# Substitutions in a nanobody directed at a DUF302 protein

The starting design is a 124-residue nanobody (VHH) modelled against a DUF302 domain-containing protein from unclassified Flavobacteriales. The structures are computed, and each outcome reflects a prediction about the interface, not a measured affinity.

Target sequence: MYYIEKNVNMPIEKADEKVREALKEVGFGIITEIDMQATLKKKIDKDIKPYKILGACNPNFAYQAIQEEEKIGIMLPCNVPLIDNGDGTTNVAVMNPVTALSIVGNDKIIPFAEEVKVLLEKALNSL

Starting nanobody: QVQLVESGGGLVQAGGSLRLSCAASRRTLSIYIMAWFRQAPGKEREFVAKIHLLAGKTTYGDSVKGRFTISRDNAEYLVYLQMDSLKPEDTAVYYCAAAENVFAGDEPEEYDYWGQGTQVTVSS

This is the structural model for those sequences.
Amino acid sequence: MYYIEKNVNMPIEKADEKVREALKEVGFGIITEIDMQATLKKKIDKDIKPYKILGACNPNFAYQAIQEEEKIGIMLPCNVPLIDNGDGTTNVAVMNPVTALSIVGNDKIIPFAEEVKVLLEKALNSL
Amino acid sequence: QVQLVESGGGLVQAGGSLRLSCAASRRTLSIYIMAWFRQAPGKEREFVAKIHLLAGKTTYGDSVKGRFTISRDNAEYLVYLQMDSLKPEDTAVYYCAAAENVFAGDEPEEYDYWGQGTQVTVSS
């Protein structure tokens, strides 16, 4: 599966706060965010449930990956969707780096992806 | 600032076993790979084994594959080299090394920190 996920028993605004704290503990800062609900309403007048995408980045890993695979930026940052389930809980998902980066075709990327996955799982499990 | 200290070296008979340990300083840095290299007199440093500290993936040099096992304990500041079926050709100074670069391979130049070395002597 191209993602790993966890449902958390809290509304999306609280989940956003907790996710940022959890990612920081494993070296990932949020460098961008997209409010998809607001964007779709503004751009095409369509309604969806609250849906926010956080762009998580570990700068040292990003620097090293770019040195090994110049166009790896196509796969960066690690996107983290937060999705309101509609029942007071929130789904938190993040790219599974081993699965997603396997298409890069650079054998050195797989061990790197495995290291990143351990950190992302640790962050999700701490929620 | 990272200090690596090897221990467990010594004299052993051919066919015997030794376990080397490498202790890193308790201060956590962005170290992702630890490795063992060895150097026999008059030779260049030879890659022995490496381990990715988070995921635990291991890689071995051809000359030790199947006989040596690299591992780490849960504290992630200790790395071991279990050396079985030792041969006189394994006689060398064994060095622990660490890299901040998660892509570090089998070249000594890719490693940022080095221990002082521990002597392993395998007698016939």
């Amino acid at each position: 599966m191209y993602y790993i996920e966890k449902n958390v028993n809290m509304p999306i605004e609280k989940a956003d706060e907790k996710v940022r704290e959890a990612l920081k503990e494993v070296g990932f800062g949020i460098i961008t965010e997209i409010d998809m609900q607001a964007t779709l309403k503004k751009k095409i007048d369509k309604d969806i449930k609250p849906y926010k995408i956080l762009g998580a980045c570990n700068p040292n890993f990003a620097y090293q990956a770019i040195q090994e695979e110049e166009k790896i930026g196509i796969m960066l940052p690690c996107n983290v969707p937060l999705i309101d389930n509609g029942d007071g809980t929130t789904n938190v998902a993040v790219m599974n780096p081993v699965t997603a980066l396997s298409i890069v075709g650079n054998d050195k990327i797989i061990p790197f992806a495995e290291e990143v996955k351990v950190l992302l799982e640790k962050a999700l499990n701490s929620l | 600032q990272v200090q690596l200290v090897e221990s467990g070296g010594g004299l052993v008979q051919a066919g015997g076993s030794l376990r080397l340990s490498c202790a890193a300083s308790r201060r956590t840095l962005s170290i992702y790979i630890m490795a063992w290299f060895r150097q026999a007199p008059g030779k260049e440093r030879e890659f022995v084994a490496k381990i990715h500290l988070l995921a635990g993936k291991t890689t071995y040099g051809d000359s030790v594959k199947g006989r040596f096992t690299i591992s780490r304990d849960n504290a992630e500041y200790l790395v071991y080299l279990q050396m079985d079926s030792l041969k006189p050709e394994d006689t060398a100074v064994y060095y622990c090394a660490a890299a901040e670069n998660v892509f570090a391979g089998d070249e000594p130049e890719e490693y940022d920190y080095w221990g002082q070395g521990t002597q392993v002597t395998v007698s016939s």

Numbering is sequential along each chain and follows no antibody scheme. The nanobody meets a helical surface with all three CDR loops. In CDR1, Tyr32 rests on target Phe61. In CDR2, His52, Leu54 and Ala55 gather around target Glu115, and Lys57 lies against target Pro111. In CDR3, Glu100 and Val102 make backbone hydrogen bonds to target Gln64, while Phe103 sits among target Gln64, Ala65, Glu68, Lys108, Ile109 and Phe112.

Substitutions are always in the nanobody. Each mutant is compared with the parent, the best design up to that point.

## 1. Tyr32Phe, Leu54Ile and Asn101Ile

With Tyr32Phe, Leu54Ile and Asn101Ile together, predicted binding is greatly reduced. In the parent, Tyr32 contacts target Phe61, Leu54 packs against target Glu115, Val118 and Leu119, and Asn101 only grazes target Gln64. The mutant has no reliable placement, so the loss cannot be traced to any one of these modest changes.

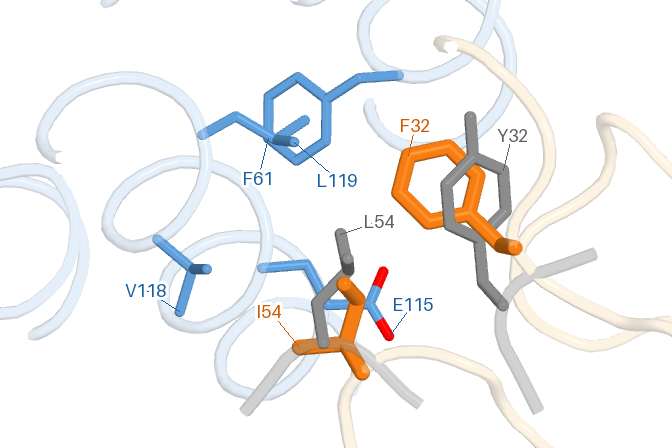
Leu54Ile and Tyr32Phe near target Phe61, Glu115, Val118 and Leu119, with old side chains in gray, new ones in orange and target residues in blue. The close-ups each come from a single predicted structure, whose polar contacts are dashed; the text goes by what most predictions agree on, which may be fewer bonds.

## 2. Leu53Met, Leu54Pro and Lys57Pro

The mutant carrying Leu53Met, Leu54Pro and Lys57Pro ranks far worse. Its position on the target is uncertain. Parental Leu54 makes a backbone hydrogen bond to target Glu115, and Lys57 contacts target Pro111. Proline lacks an amide hydrogen and restricts the backbone, so two of them could distort CDR2, although neither is tested alone.

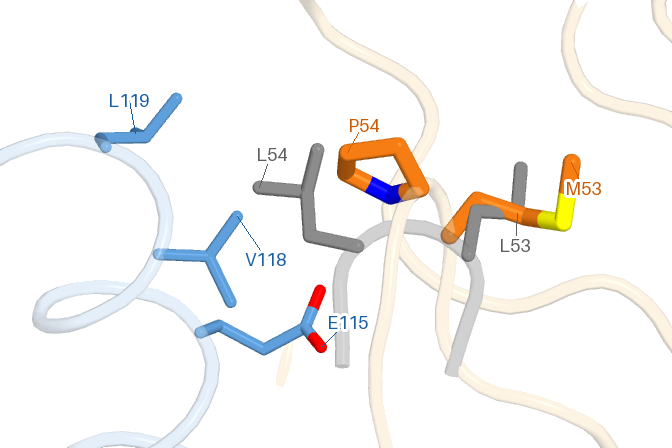
Leu54Pro and Leu53Met, overlaid on the parent's pose, with target Glu115, Val118 and Leu119.

## 3. Tyr32Leu

Tyr32Leu leaves predicted binding essentially unchanged, and the parent is kept. Leucine packs against target Phe61 as tyrosine does, suggesting that an aliphatic side chain can serve this CDR1 contact without a ring or hydroxyl.

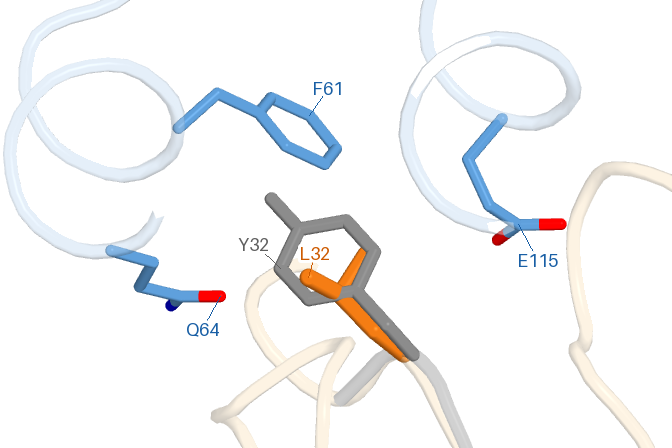
Tyr32Leu with target Phe61, Gln64 and Glu115.

## 4. Leu54Tyr

The predicted effect of Leu54Tyr is negative. Leucine lies against target Glu115 and the hydrophobic pair Val118 and Leu119, whereas the tyrosine mutant cannot be placed with confidence. The larger ring may be hard to accommodate in this version of CDR2, but there are no dependable contacts to confirm that.

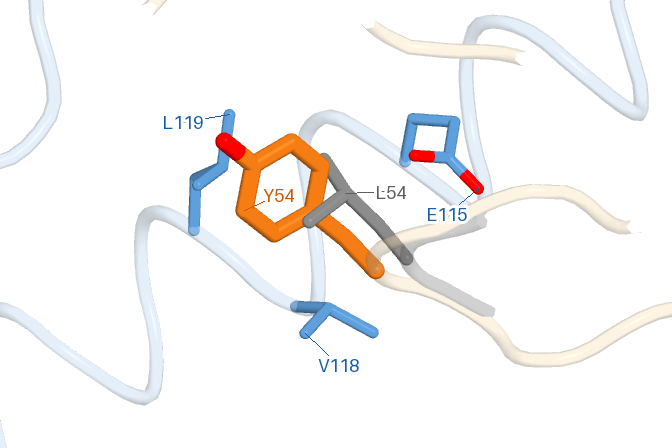
Leu54Tyr with target Glu115, Val118 and Leu119.

## 5. Leu54Asn, Val102Ser and Phe103Leu

Combining Leu54Asn, Val102Ser and Phe103Leu is predicted to be highly damaging. No convincing complex emerges. Two hydrophobic residues become polar, including Val102, which lies against target Phe61, Phe112 and Glu115, and the broadly engaged Phe103 ring becomes smaller. Loss of nonpolar packing in both loops is a plausible shared cause.

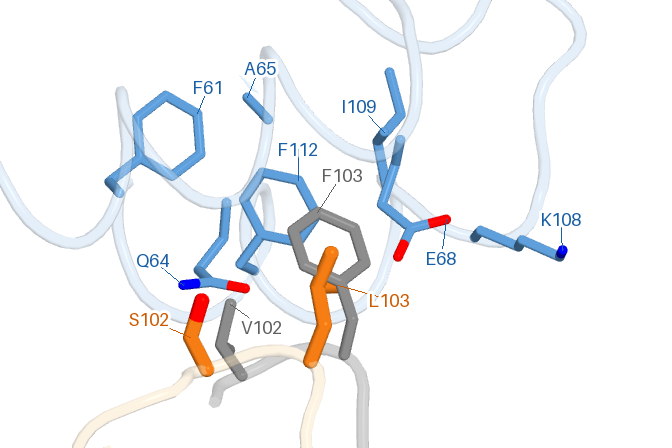
Phe103Leu and Val102Ser with target Phe61, Gln64, Ala65, Glu68, Lys108, Ile109 and Phe112.

## 6. Ser30Tyr, Ala55Asn and Phe103Met

Ser30Tyr, Ala55Asn and Phe103Met together have a strongly negative predicted effect. Ser30 has no consistent target contact in the parent, while Ala55 sits against target Glu114 and hydrogen-bonds through the backbone to target Glu115. Asparagine might crowd that spot, and flexible methionine might fill the Phe103 site poorly. The mutant's unresolved pose cannot distinguish these possibilities.

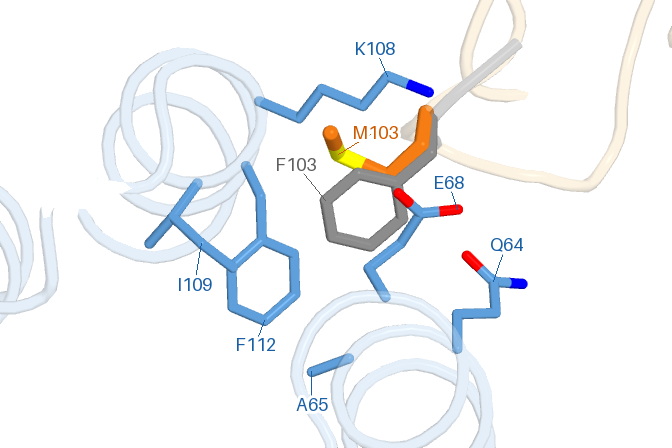
Phe103Met, overlaid on the parent's pose, with target Gln64, Ala65, Glu68, Lys108, Ile109 and Phe112.

## 7. His52Tyr and Leu53Arg

With His52Tyr and Leu53Arg, predicted binding is greatly improved, and this mutant becomes the parent. Tyr52 keeps histidine's contact with target Glu115 and also reaches target Pro111, whose ring is a good partner for an aromatic side chain. Arg53, like leucine, only brushes Glu115, though its charge may suit this acidic neighbourhood. In CDR3, Asn101 now packs against target Gln64. The gain belongs to the pair, since neither substitution is isolated.

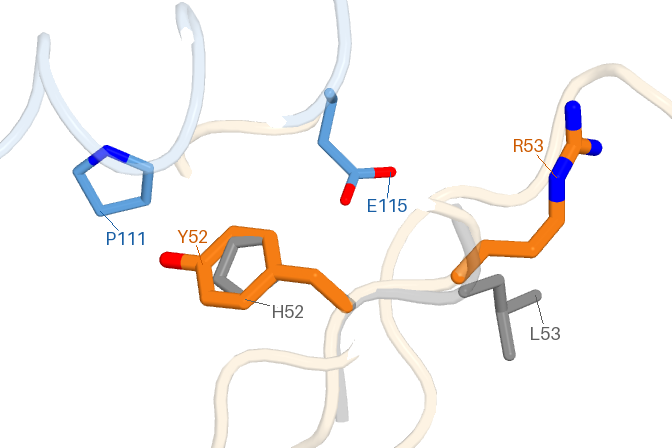
His52Tyr and Leu53Arg with target Pro111 and Glu115.

## 8. Lys57Arg

Lys57Arg is predicted to be advantageous and is carried forward. Arginine preserves the packing on target Pro111 and adds a salt bridge to target Glu114. Both side chains are positive, so the benefit probably comes from the reach and hydrogen-bonding geometry of the guanidinium group.

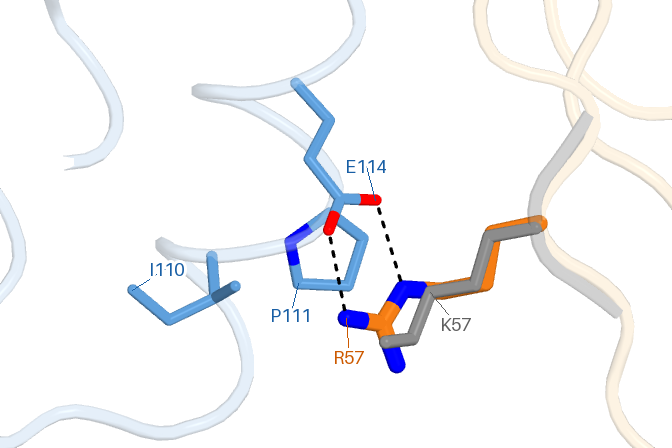
Lys57Arg with target Ile110, Pro111 and Glu114.

## 9. Leu54Phe, Ala55Val and Val102Lys

A mutant with Leu54Phe, Ala55Val and Val102Lys ranks far below the parent. It finds no well-defined pose. Both CDR2 changes add bulk near target Glu115, and lysine brings a charge to the position that contacts target Phe61 and Phe112. Either crowding or the cost of burying that charge could contribute.

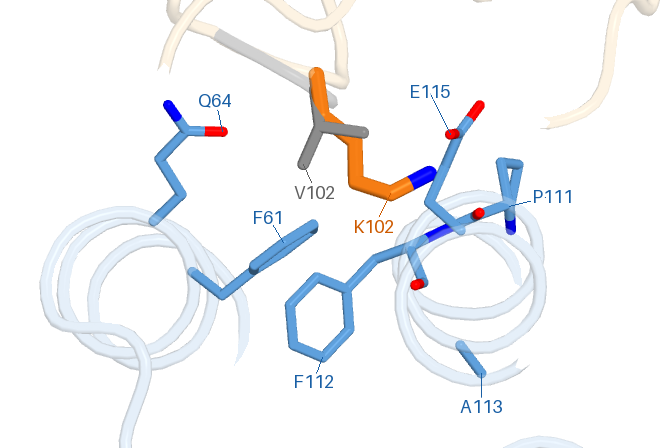
Val102Lys with target Phe61, Gln64, Pro111, Phe112 and Glu115.

## 10. Tyr52Arg and Arg53Tyr

Exchanging neighbours through Tyr52Arg and Arg53Tyr sharply reduces predicted binding. Arg52 still contacts target Pro111 and Glu115, and Tyr53 remains at the fringe of Glu115, but Asn101 loses its packing on target Gln64. These small differences do not readily explain the size of the drop. Because net charge is unchanged, the placement of the ring and the charge appears to matter.

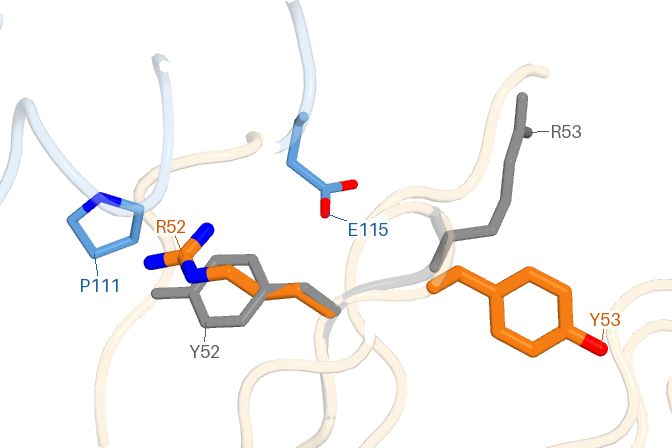
Tyr52Arg and Arg53Tyr with target Pro111 and Glu115.

## 11. Arg53Leu, Leu54Arg and Val102Ile

The predicted effect of Arg53Leu, Leu54Arg and Val102Ile is strongly negative. Leu53 stays peripheral, Arg54 retains the contacts with target Glu115, Val118 and Leu119, and Ile102 keeps all of valine's partners. Asn101 again loses its packing on target Gln64. Removing Arg53 or placing a charge beside the target's hydrophobic pair may be costly, but the contacts do not settle the cause.

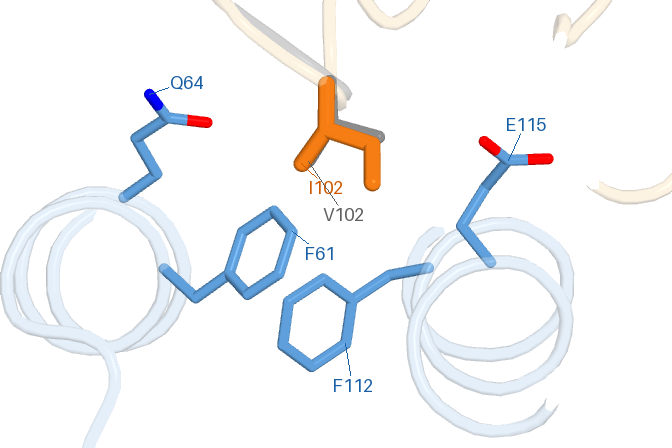
Val102Ile with target Phe61, Gln64, Phe112 and Glu115.

## 12. Tyr32Leu

On the current parent, Tyr32Leu is predicted to be tolerated, ranking about the same, and is not adopted. Leu32 maintains the contact with target Phe61. Val102 no longer packs against target Glu115, which suggests that this particular contact is dispensable.

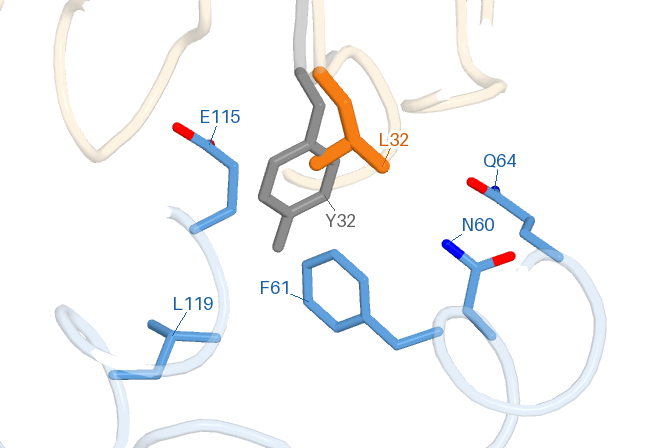
Tyr32Leu with target Asn60, Phe61, Gln64, Glu115 and Leu119.

## 13. Leu54Tyr

Leu54Tyr now leaves predicted binding about unchanged, so the parent stays. Tyrosine keeps the backbone hydrogen bond to target Glu115 and the packing on Glu115, Val118 and Leu119. The same substitution is unfavourable in the starting design, so the intervening changes at nanobody positions 52, 53 and 57 may help CDR2 accommodate the ring.

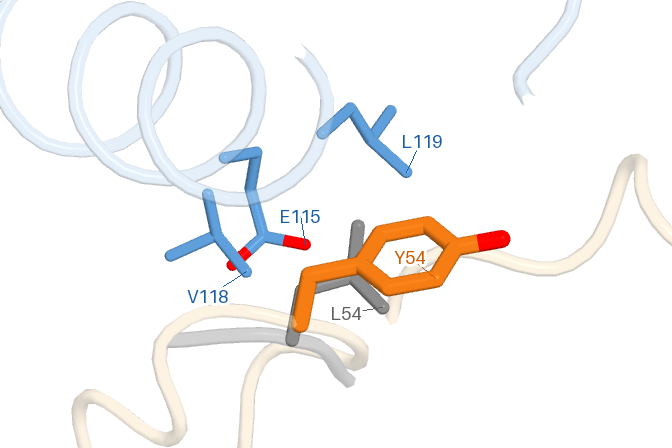
Leu54Tyr with target Glu115, Val118 and Leu119.

## 14. Tyr52Phe and Ala55Gly

Together, Tyr52Phe and Ala55Gly are predicted to be severely damaging. The model no longer settles on a pose. One change removes the hydroxyl from the ring lying on target Pro111 and Glu115, and the other removes the methyl group beside target Glu114 while loosening the backbone. Either small deletion, or both, could be responsible.

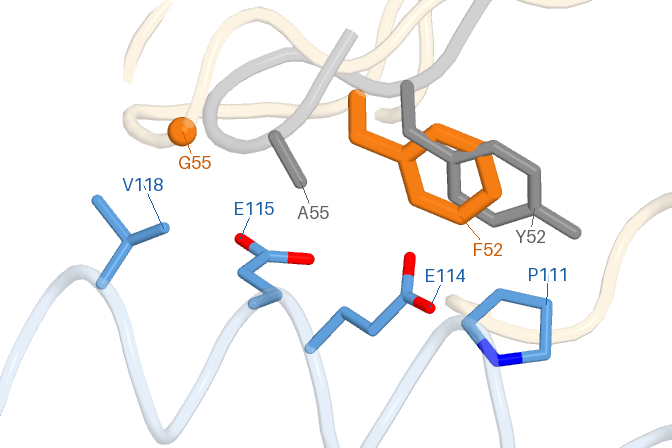
Tyr52Phe and Ala55Gly with target Pro111, Glu114, Glu115 and Val118.

## 15. Leu54Arg, Arg57Ser and Asp112Asn

The combination of Leu54Arg, Arg57Ser and Asp112Asn ranks much worse. It yields no trustworthy arrangement of the two chains. Serine cannot reproduce the Arg57 salt bridge to target Glu114, and Arg54 introduces charge at the position facing target Val118 and Leu119. Nanobody Asp112 has no persistent target contact, making the CDR2 changes the likelier causes.

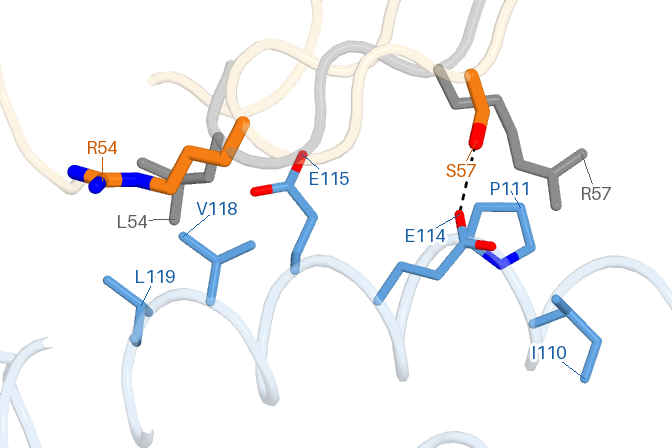
Leu54Arg and Arg57Ser with target Pro111, Glu114, Glu115, Val118 and Leu119.

## 16. Leu29Asp, Tyr32Leu and Leu54Tyr

Leu29Asp, Tyr32Leu and Leu54Tyr jointly improve predicted binding, and all three pass into the new parent. Leu32 and Tyr54 keep their predecessors' contacts, while position 29 stays clear of the target before and after. Val102 loses its packing on target Phe61 and Glu115, so the contacts offer no clear explanation. Since Tyr32Leu and Leu54Tyr are each neutral on the same parent, the gain may reflect an indirect effect of Asp29 on CDR1 or cooperation among the changes.

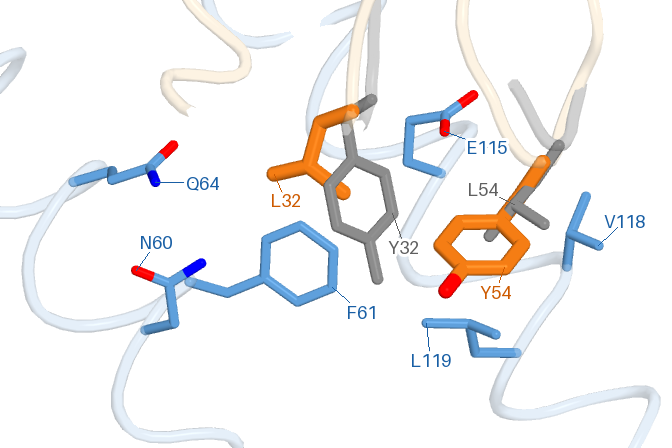
Leu54Tyr and Tyr32Leu with target Asn60, Phe61, Gln64, Glu115, Val118 and Leu119.

## 17. Tyr52Gly, Arg53Glu and Ala55Thr

With Tyr52Gly, Arg53Glu and Ala55Thr, predicted binding falls steeply. In this parent, Arg53 joins Tyr54 and Ala55 in making backbone hydrogen bonds to target Glu115, whereas the mutant's placement is uncertain. Glycine removes the ring on target Pro111, glutamate adds negative charge near two target glutamates, and threonine adds branching beside target Glu114. Each is a plausible liability.

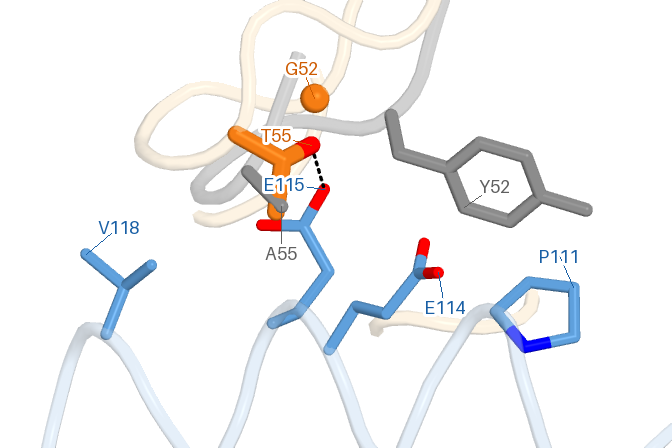
Ala55Thr and Tyr52Gly with target Pro111, Glu114, Glu115 and Val118.

## 18. Arg57Leu and Asn101Ser

The mutant with Arg57Leu and Asn101Ser ranks worse. Leu57 packs against target Pro111 and Glu114 but cannot form the salt bridge, and the shorter Ser101 makes only glancing contact with target Gln64. A new contact between Tyr54 and target Phe61 evidently does not compensate. The result agrees with the benefit of Lys57Arg, although Asn101Ser may share the cost.

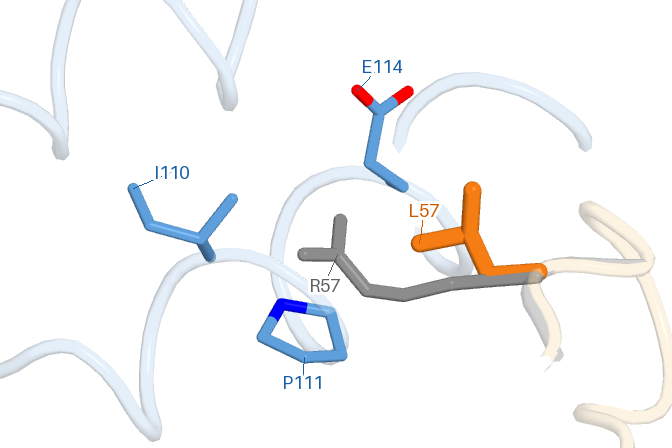
Arg57Leu with target Ile110, Pro111 and Glu114.

## The final design and the target's preferences

The best design overall is mutant 16, which carries Leu29Asp, Tyr32Leu, His52Tyr, Leu53Arg, Leu54Tyr and Lys57Arg. It ranks far better than the starting nanobody, and its interface is predicted with confidence.

Final nanobody: QVQLVESGGGLVQAGGSLRLSCAASRRTDSILIMAWFRQAPGKEREFVAKIYRYAGRTTYGDSVKGRFTISRDNAEYLVYLQMDSLKPEDTAVYYCAAAENVFAGDEPEEYDYWGQGTQVTVSS

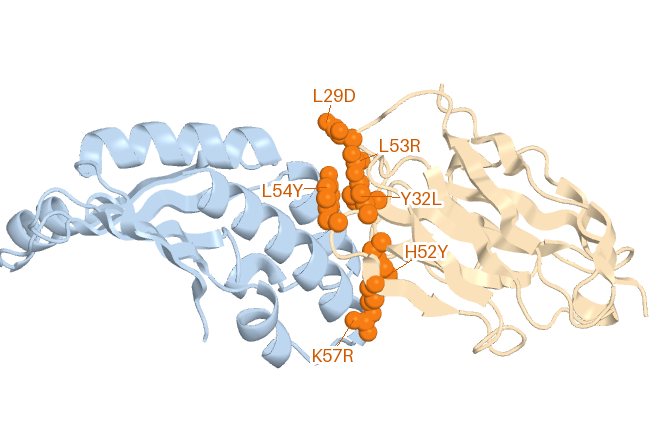
The whole final complex, with the target in pale blue, the nanobody in pale orange and side chains that differ from the start as orange spheres.

The predictions favor a CDR2 built around target Glu115, with backbone hydrogen bonds from nanobody positions 53 to 55. Tyr52, lying across target Pro111 and Glu115, is favored as a pair with Arg53. Arginine at 57, bridging to target Glu114, is the clearest individual gain. Position 54 accepts leucine or, in the improved loop, tyrosine against target Val118 and Leu119, while small Ala55 fits beside target Glu114.

Elsewhere, the predictions support leucine or tyrosine at nanobody position 32 against target Phe61. The favored CDR3 keeps the Glu100 and Val102 backbone hydrogen bonds to target Gln64, with Asn101 packing alongside. It also keeps nonpolar Val102 on target Phe112 and aromatic Phe103 in the site that includes target Ala65, Ile109 and Phe112.

The predictions disfavor mutants that put proline into CDR2, replace Tyr52, Arg53, Ala55 or Arg57, place a charged or small polar residue at 54 or 102, or remove the Phe103 ring. These cautions all come from combined substitutions, so they identify risks without establishing the cost of each change.